# Editing a minibinder against a helix-turn-helix protein from Bacilli

The binder covered a mostly helical surface on its target, a helix-turn-helix domain-containing protein from Bacilli. A strip of leucine and isoleucine side chains ran along this surface, bordered by glutamates and lysines, with a serine and a threonine offering hydrogen bonds nearby.

Target sequence: MHHFSNEKELIDFLEKELVSVTEAAEILELTTRRVNRLEKDGKLRAVKEKPKLFLRSAVERKKKELEELRKKYRPYD

Starting binder, 70 residues: NAWGEMADYKSRRLAARPGLSVEQREQIEEEFRRIRAEVDRLQAQGVSAFEIAAYIAGRVEEIIERLRRQ

The two are predicted to dock like this:
Amino acid sequence: MHHFSNEKELIDFLEKELVSVTEAAEILELTTRRVNRLEKDGKLRAVKEKPKLFLRSAVERKKKELEELRKKYRPYD
Amino acid sequence: NAWGEMADYKSRRLAARPGLSVEQREQIEEEFRRIRAEVDRLQAQGVSAFEIAAYIAGRVEEIIERLRRQ
């Protein structure tokens, strides 16, 4: 049972899970320009505009996808 | 409050970055005092936790970009 900390748990989750374009670029090992390209192409979805934010979990999944593509073909089109 | 604690944490992490002048650290502290005041106002208005977290993330990004110009 936990629960004097429900607000704190929510805040901690949001702090960890919401990432900026800059943080997403760091995770993906791409430039922010390339991250914005992925979003424009529908290959990565922002969950908030102004400021633009992504889910860390979605960015991590994209990272794995890009690593598989690099092994198979080219690092990025 | 829990938002204030999170803002304090982010301020200390940002101010601990290597290569910052004393003036830059003071600027970070002042920016976070303003962020905390705005978070208090947003909470009083009933703004959701998601929107408050997004506000803080945006302000932190702005601060990081300014620091990188040096």

On the binder's first helix, A2, W3 and M6 lay along target E7, K8, I11 and E15, and binder K10 formed a salt bridge with E15. On its third helix, A49, F50, A53 and A54 covered target L10, L14, L18 and K48. Binder E51 paired with target K48, and binder E61 hydrogen-bonded to target S20 and T22.

All the structures and binding effects here were computed, not measured. Each round edited the best design so far, called the template, and was compared with it.

## Round 1: A2G/F50M/E65A

Taken as a whole, A2G/F50M/E65A was predicted to bind far less tightly than the template. Binder A2 had rested against target E7 and K8, and F50 against target L18 and K48, while E65 had no lasting contact. The variant could not be placed reliably. Glycine may have loosened the first helix, or methionine may have replaced the flat ring poorly, but the effects could not be separated.

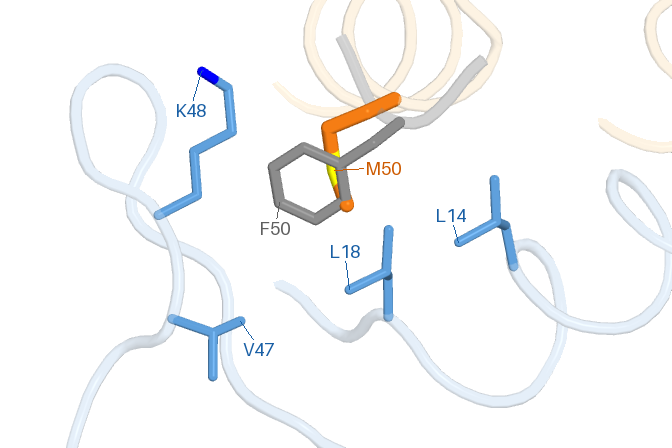
Binder F50M near target L14, L18, V47 and K48, with the old side chain gray, the new one orange and target residues blue. In every panel, a dashed line is a polar contact in that particular model; the text goes by what most predictions agree on, which may be fewer bonds.

## Round 2: A49R

Against the target, A49R performed far worse than the template in the prediction. The alanine had sat against target L10, and with arginine no convincing binding mode emerged. A long, charged side chain probably fitted badly against that leucine.

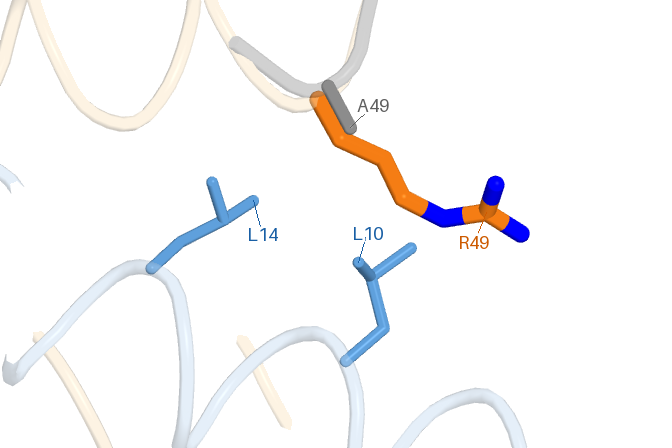
Binder A49R beside target L10 and L14.

## Round 3: A49L

With A49L, the binder was expected to hold the target more loosely than the template did. Alanine's contact with target L10 gave way to an uncertain placement. Leucine suits a hydrophobic neighbour chemically, so its penalty, though milder than arginine's, suggested limited room.

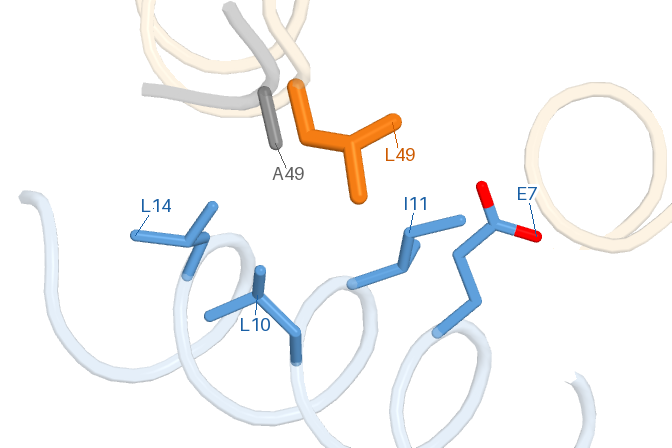
Binder A49L among target E7, L10, I11 and L14.

## Round 4: A49P

Taken alone, A49P was predicted to bind about as tightly as the template. Proline met target L10 just as alanine had. It is compact and often tolerated near the start of a helix, which may explain why it fitted here. The starting design remained the template.

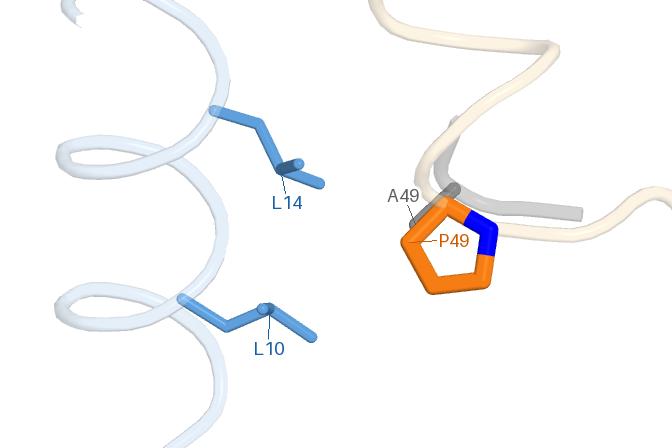
Binder A49P beside target L10 and L14.

## Round 5: F50W/A54K/A57Y

The modelled F50W/A54K/A57Y variant fared far worse against the target than the template. Binder F50 had covered target L18 and K48, A54 had also met K48, and A57 had grazed target L53. No dependable complex remained. All three edits added bulk, and lysine would put a positive charge near target K48, so crowding and repulsion were both plausible.

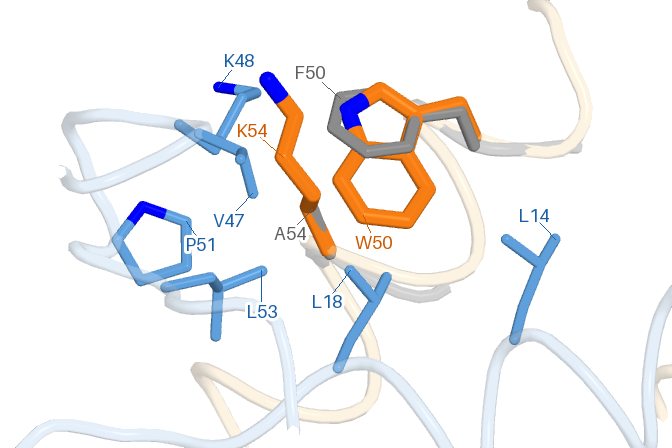
Binder F50W and A54K, laid onto the earlier design's pose, with target L14, L18, V47, K48, P51 and L53.

## Round 6: E51W

For E51W, the prediction was looser binding than the template's. The glutamate had formed a salt bridge with target K48, which tryptophan cannot do, and the variant's position was uncertain. Either the lost charge or the large ring could have been responsible.

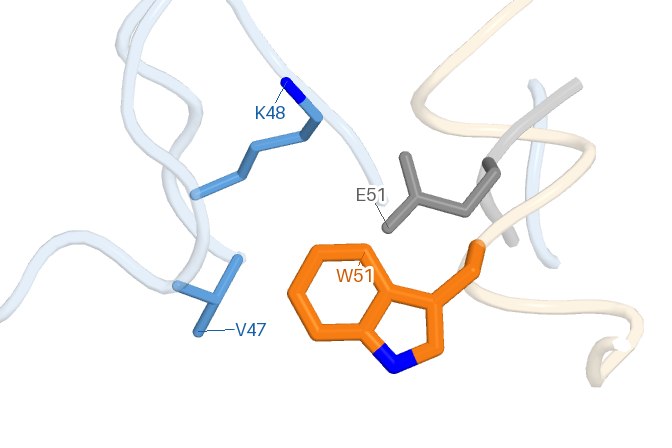
Binder E51W near target V47 and K48.

## Round 7: E61T

On its own, E61T was predicted to bind far less tightly than the template. Binder E61 had reached from the third helix to hydrogen-bond with target S20 and T22, whereas the variant found no reliable orientation. Threonine can make hydrogen bonds too, but it was probably too short here, and it is less favorable in a helix.

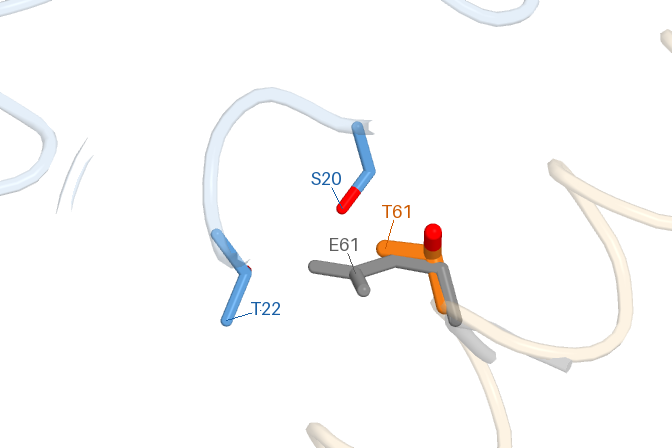
Binder E61T, laid onto the earlier design's pose, with target S20 and T22.

## Round 8: A53F

Against the target, A53F performed far better than the template in the calculation. Alanine had touched only target L14, while phenylalanine lay against L14, E15, L18 and L53. The ring apparently filled a largely hydrophobic space beyond a methyl group's reach. Elsewhere, binder E61 settled against target S20, and binder K10 lost its packing against target E15 but kept the salt bridge. This variant became the template.

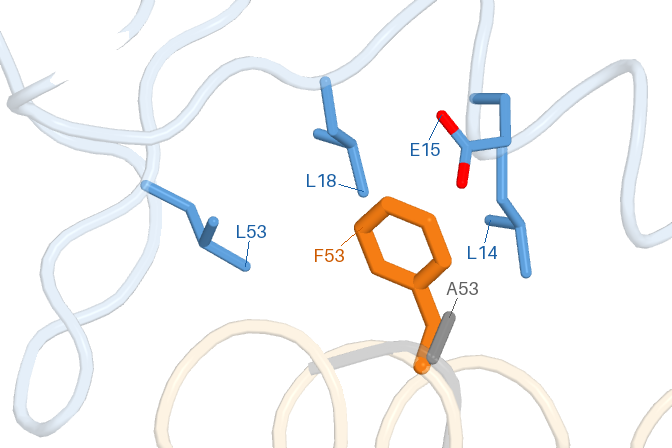
Binder A53F among target L14, E15, L18 and L53.

## Round 9: A49P

On the binder now carrying F53, A49P left predicted binding about where the template had it. Proline again preserved the contact with target L10, so the two compact residues seemed interchangeable. The template kept alanine.

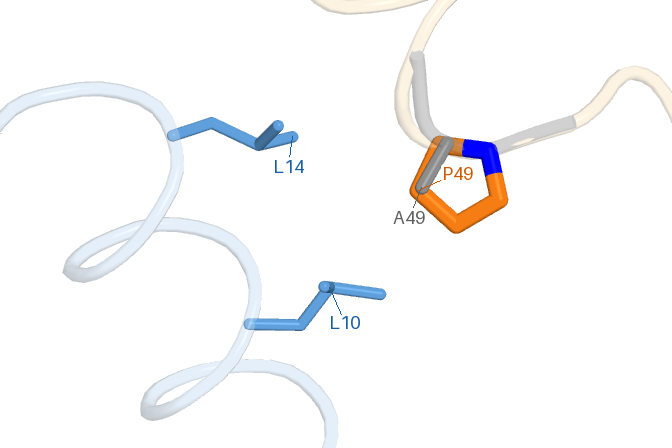
Binder A49P with target L10 and L14.

## Round 10: N1W

Taken alone, N1W was predicted to bind far more weakly than the template. The terminal asparagine had only brushed target E7. Tryptophan made no persistent contact, and neighbouring binder A2 lost its contact with E7. The ring may have disturbed the start of the helix, although these small changes hardly explained so large a drop.

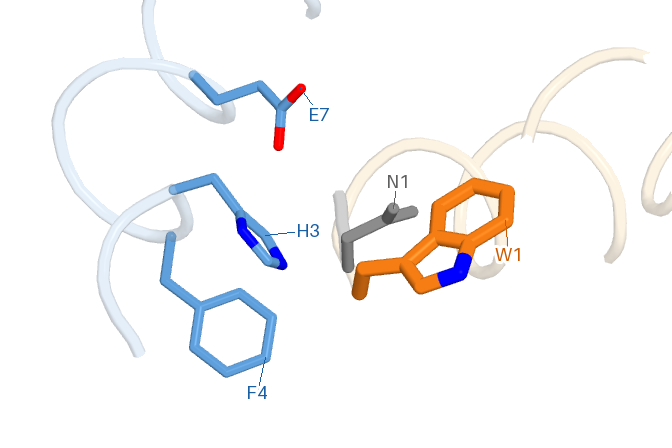
Binder N1W near target H3, F4 and E7.

## Round 11: N1Q/W3L/F53A

The computed performance of N1Q/W3L/F53A was far worse than the template's. Binder N1 had skimmed target E7, W3 had hydrogen-bonded to E7 and lain against E7 and I11, and F53 had occupied the target's leucine patch. The variant had no well-defined placement. Removing two aromatic rings was a likely cause, though no edit's share could be assigned.

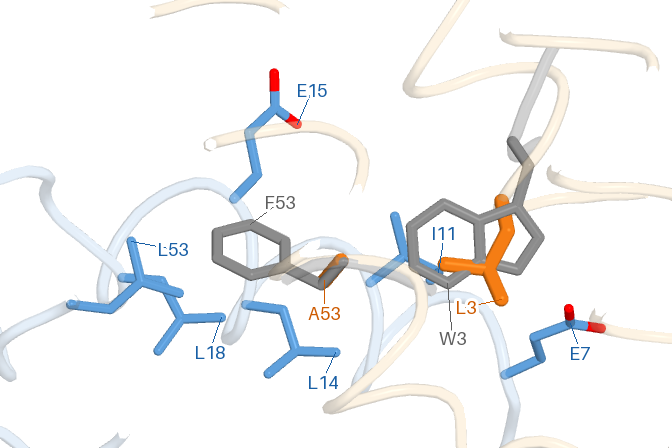
Binder F53A and W3L with target E7, I11, L14, E15, L18 and L53.

## Round 12: W3L/E38L/D40A

With W3L/E38L/D40A, binding was expected to be far looser than the template's, and no trustworthy complex emerged. Leucine could not reproduce the hydrogen bond from binder W3 to target E7, and it offered less surface to target I11. Binder E38 and D40, on the second helix, had no steady target partners. That made W3L the natural suspect, but the other edits might have affected the binder's fold.

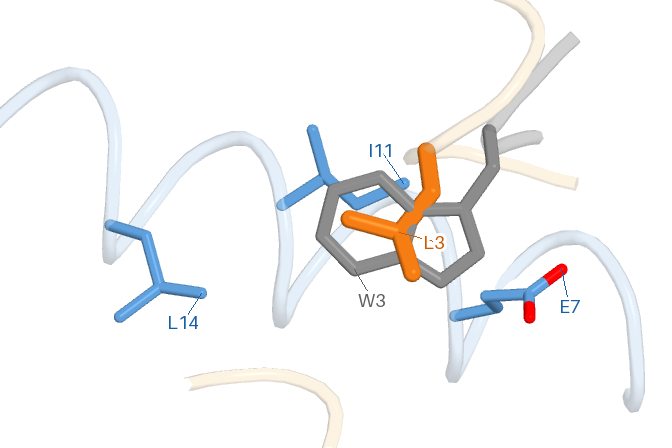
Binder W3L, laid onto the earlier design's pose, with target E7, I11 and L14.

## Round 13: K10I

By itself, K10I was predicted to bind far less tightly than the template. Binder K10 had paired with target E15, and the isoleucine variant could not be positioned with confidence. A short hydrophobic side chain presumably left that carboxylate without its partner.

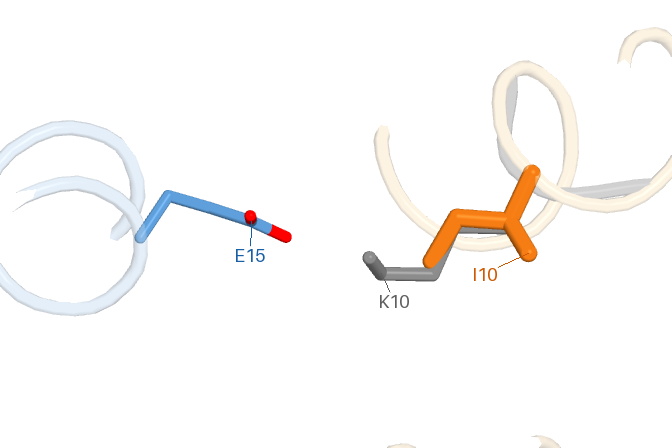
Binder K10I, laid onto the earlier design's pose, with target E15.

## Round 14: E31D/A49P/I64Y

Against the target, E31D/A49P/I64Y was predicted to perform better than the template. Binder position 31 made no regular contact before or after, and P49 kept alanine's contact with target L10. Where I64 had grazed target T22, Y64 packed against it. Binder R68 also gained a hydrogen bond to T22 and a contact with target T32, while binder E61 stopped packing against target S20.

Because A49P had been neutral alone, the tyrosine seemed the likeliest contributor, extending the interface along the third helix, but it was not tested separately. All three edits joined F53 in the template.

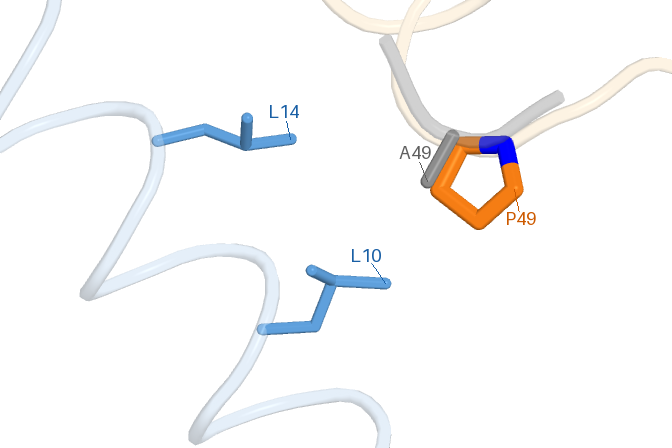
Binder A49P next to target L10 and L14.

## Round 15: F53A

For F53A on this binder, the prediction was far looser binding than the template's. Alanine retained target L14 but no longer reached E15, L18 or L53. Target E7 also lost its contact with binder A2 and its hydrogen bonds with binder W3 and Q43, suggesting that the ring helped seat other parts of the binder. A regained salt bridge between binder E51 and target K48 did not compensate.

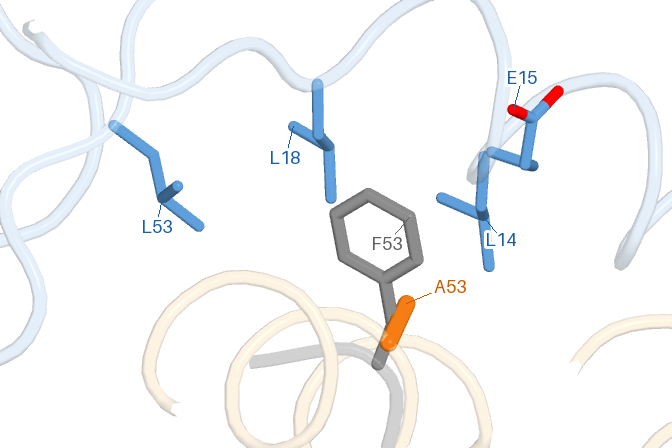
Binder F53A among target L14, E15, L18 and L53.

## Round 16: W3Y

Taken alone, W3Y was expected to bind about as tightly as the template. Tyrosine kept the hydrogen bond to target E7 and the contact with I11, and also leaned on E7. Binder A2 traded target E7 for I11, and binder E5 and K10 gained salt bridges to target K8 and E23, respectively. Meanwhile binder Q43 lost its bond to E7, and F50 left target L18. Either aromatic hydrogen-bond donor seemed adequate, and the template kept W3.

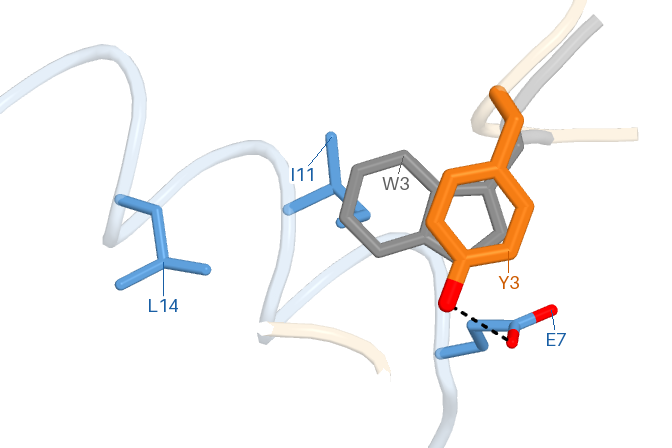
Binder W3Y beside target E7, I11 and L14.

## Round 17: F53Y/A57Q/R68T

The modelled F53Y/A57Q/R68T variant did worse against the target than the template. Binder Y53 kept target L14, E15 and L18 and hydrogen-bonded to E15, but lost L53. Binder A57 had brushed target P51 and L53, whereas Q57 hydrogen-bonded to target E23. Binder T68 kept neither of arginine's contacts with target T22 and T32.

Elsewhere, binder K10 and R13 gained salt bridges to E23 and binder E61 packed against target S20, while binder M6 and A54 parted from target E15 and K48, respectively. The new polar contacts apparently did not repay what was lost, though no single edit could be blamed.

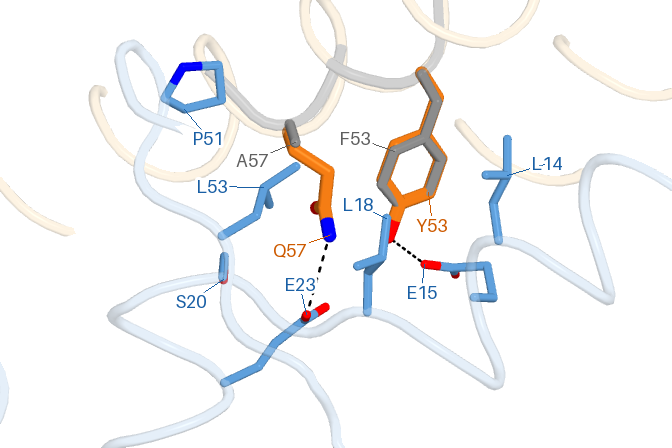
Binder F53Y and A57Q with target L14, E15, L18, S20, E23, P51 and L53.

## Round 18: A2S/F53A/Y64L

With A2S/F53A/Y64L, predicted binding was far looser than the template's. Binder A2 had rested on target E7 and K8, but S2 only skimmed K8 and I11. Binder A53 kept just target L14, and L64 lost tyrosine's contact with target T22. The binder shifted, separating its Q43 from target E7, its A54 from target P51 and its E61 from the backbone of T22. F53A alone had caused a large drop, so the cost of the other edits remained unclear.

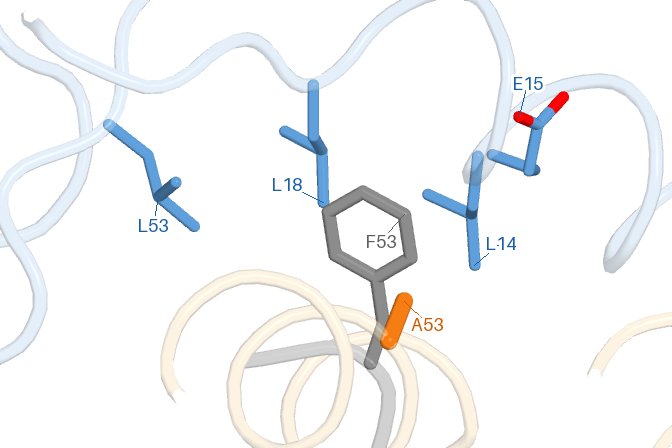
Binder F53A with target L14, E15, L18 and L53.

## The resulting design: E31D/A49P/A53F/I64Y

The best design was the template from round 14. It had a confidently modelled interface and was predicted to bind far better than the start.

Final sequence: NAWGEMADYKSRRLAARPGLSVEQREQIEEDFRRIRAEVDRLQAQGVSPFEIFAYIAGRVEEIYERLRRQ

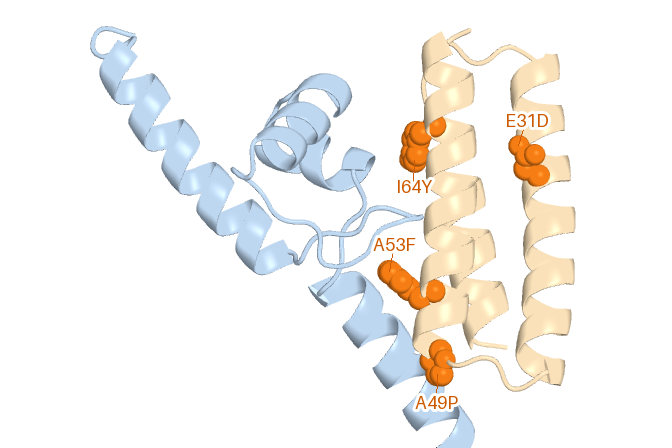
The whole final complex, with the target pale blue, the binder pale orange and the side chains changed by E31D/A49P/A53F/I64Y as orange spheres.

The predictions most clearly favored phenylalanine at binder position 53, against target L14, E15, L18 and L53. Adding it alone gave a large gain, and removing it alone a large loss. Nearby, binder position 49 needed a compact alanine or proline against target L10. Binder F50 and A54 covered target L18, K48 and P51, although neither was tested alone.

Around that core, the predictions favored polar side chains long enough to reach their partners: binder K10 for target E15, and binder E61 for target T22. Binder position 3 accepted tryptophan or tyrosine, each bonding to target E7 while covering I11. Binder Y64 and R68 extended the interface over target T22 and T32, on the evidence of combined edits only. Binder R13 and Q43 paired with target E26 and E7 but were never varied.

The changes to avoid, by these predictions, were long side chains at binder position 49, tryptophan at 1 or 51, enlarging 50, 54 and 57 together, and short uncharged replacements for K10 or E61. Added bulk was favored where the target appeared to have room and a matching surface for it.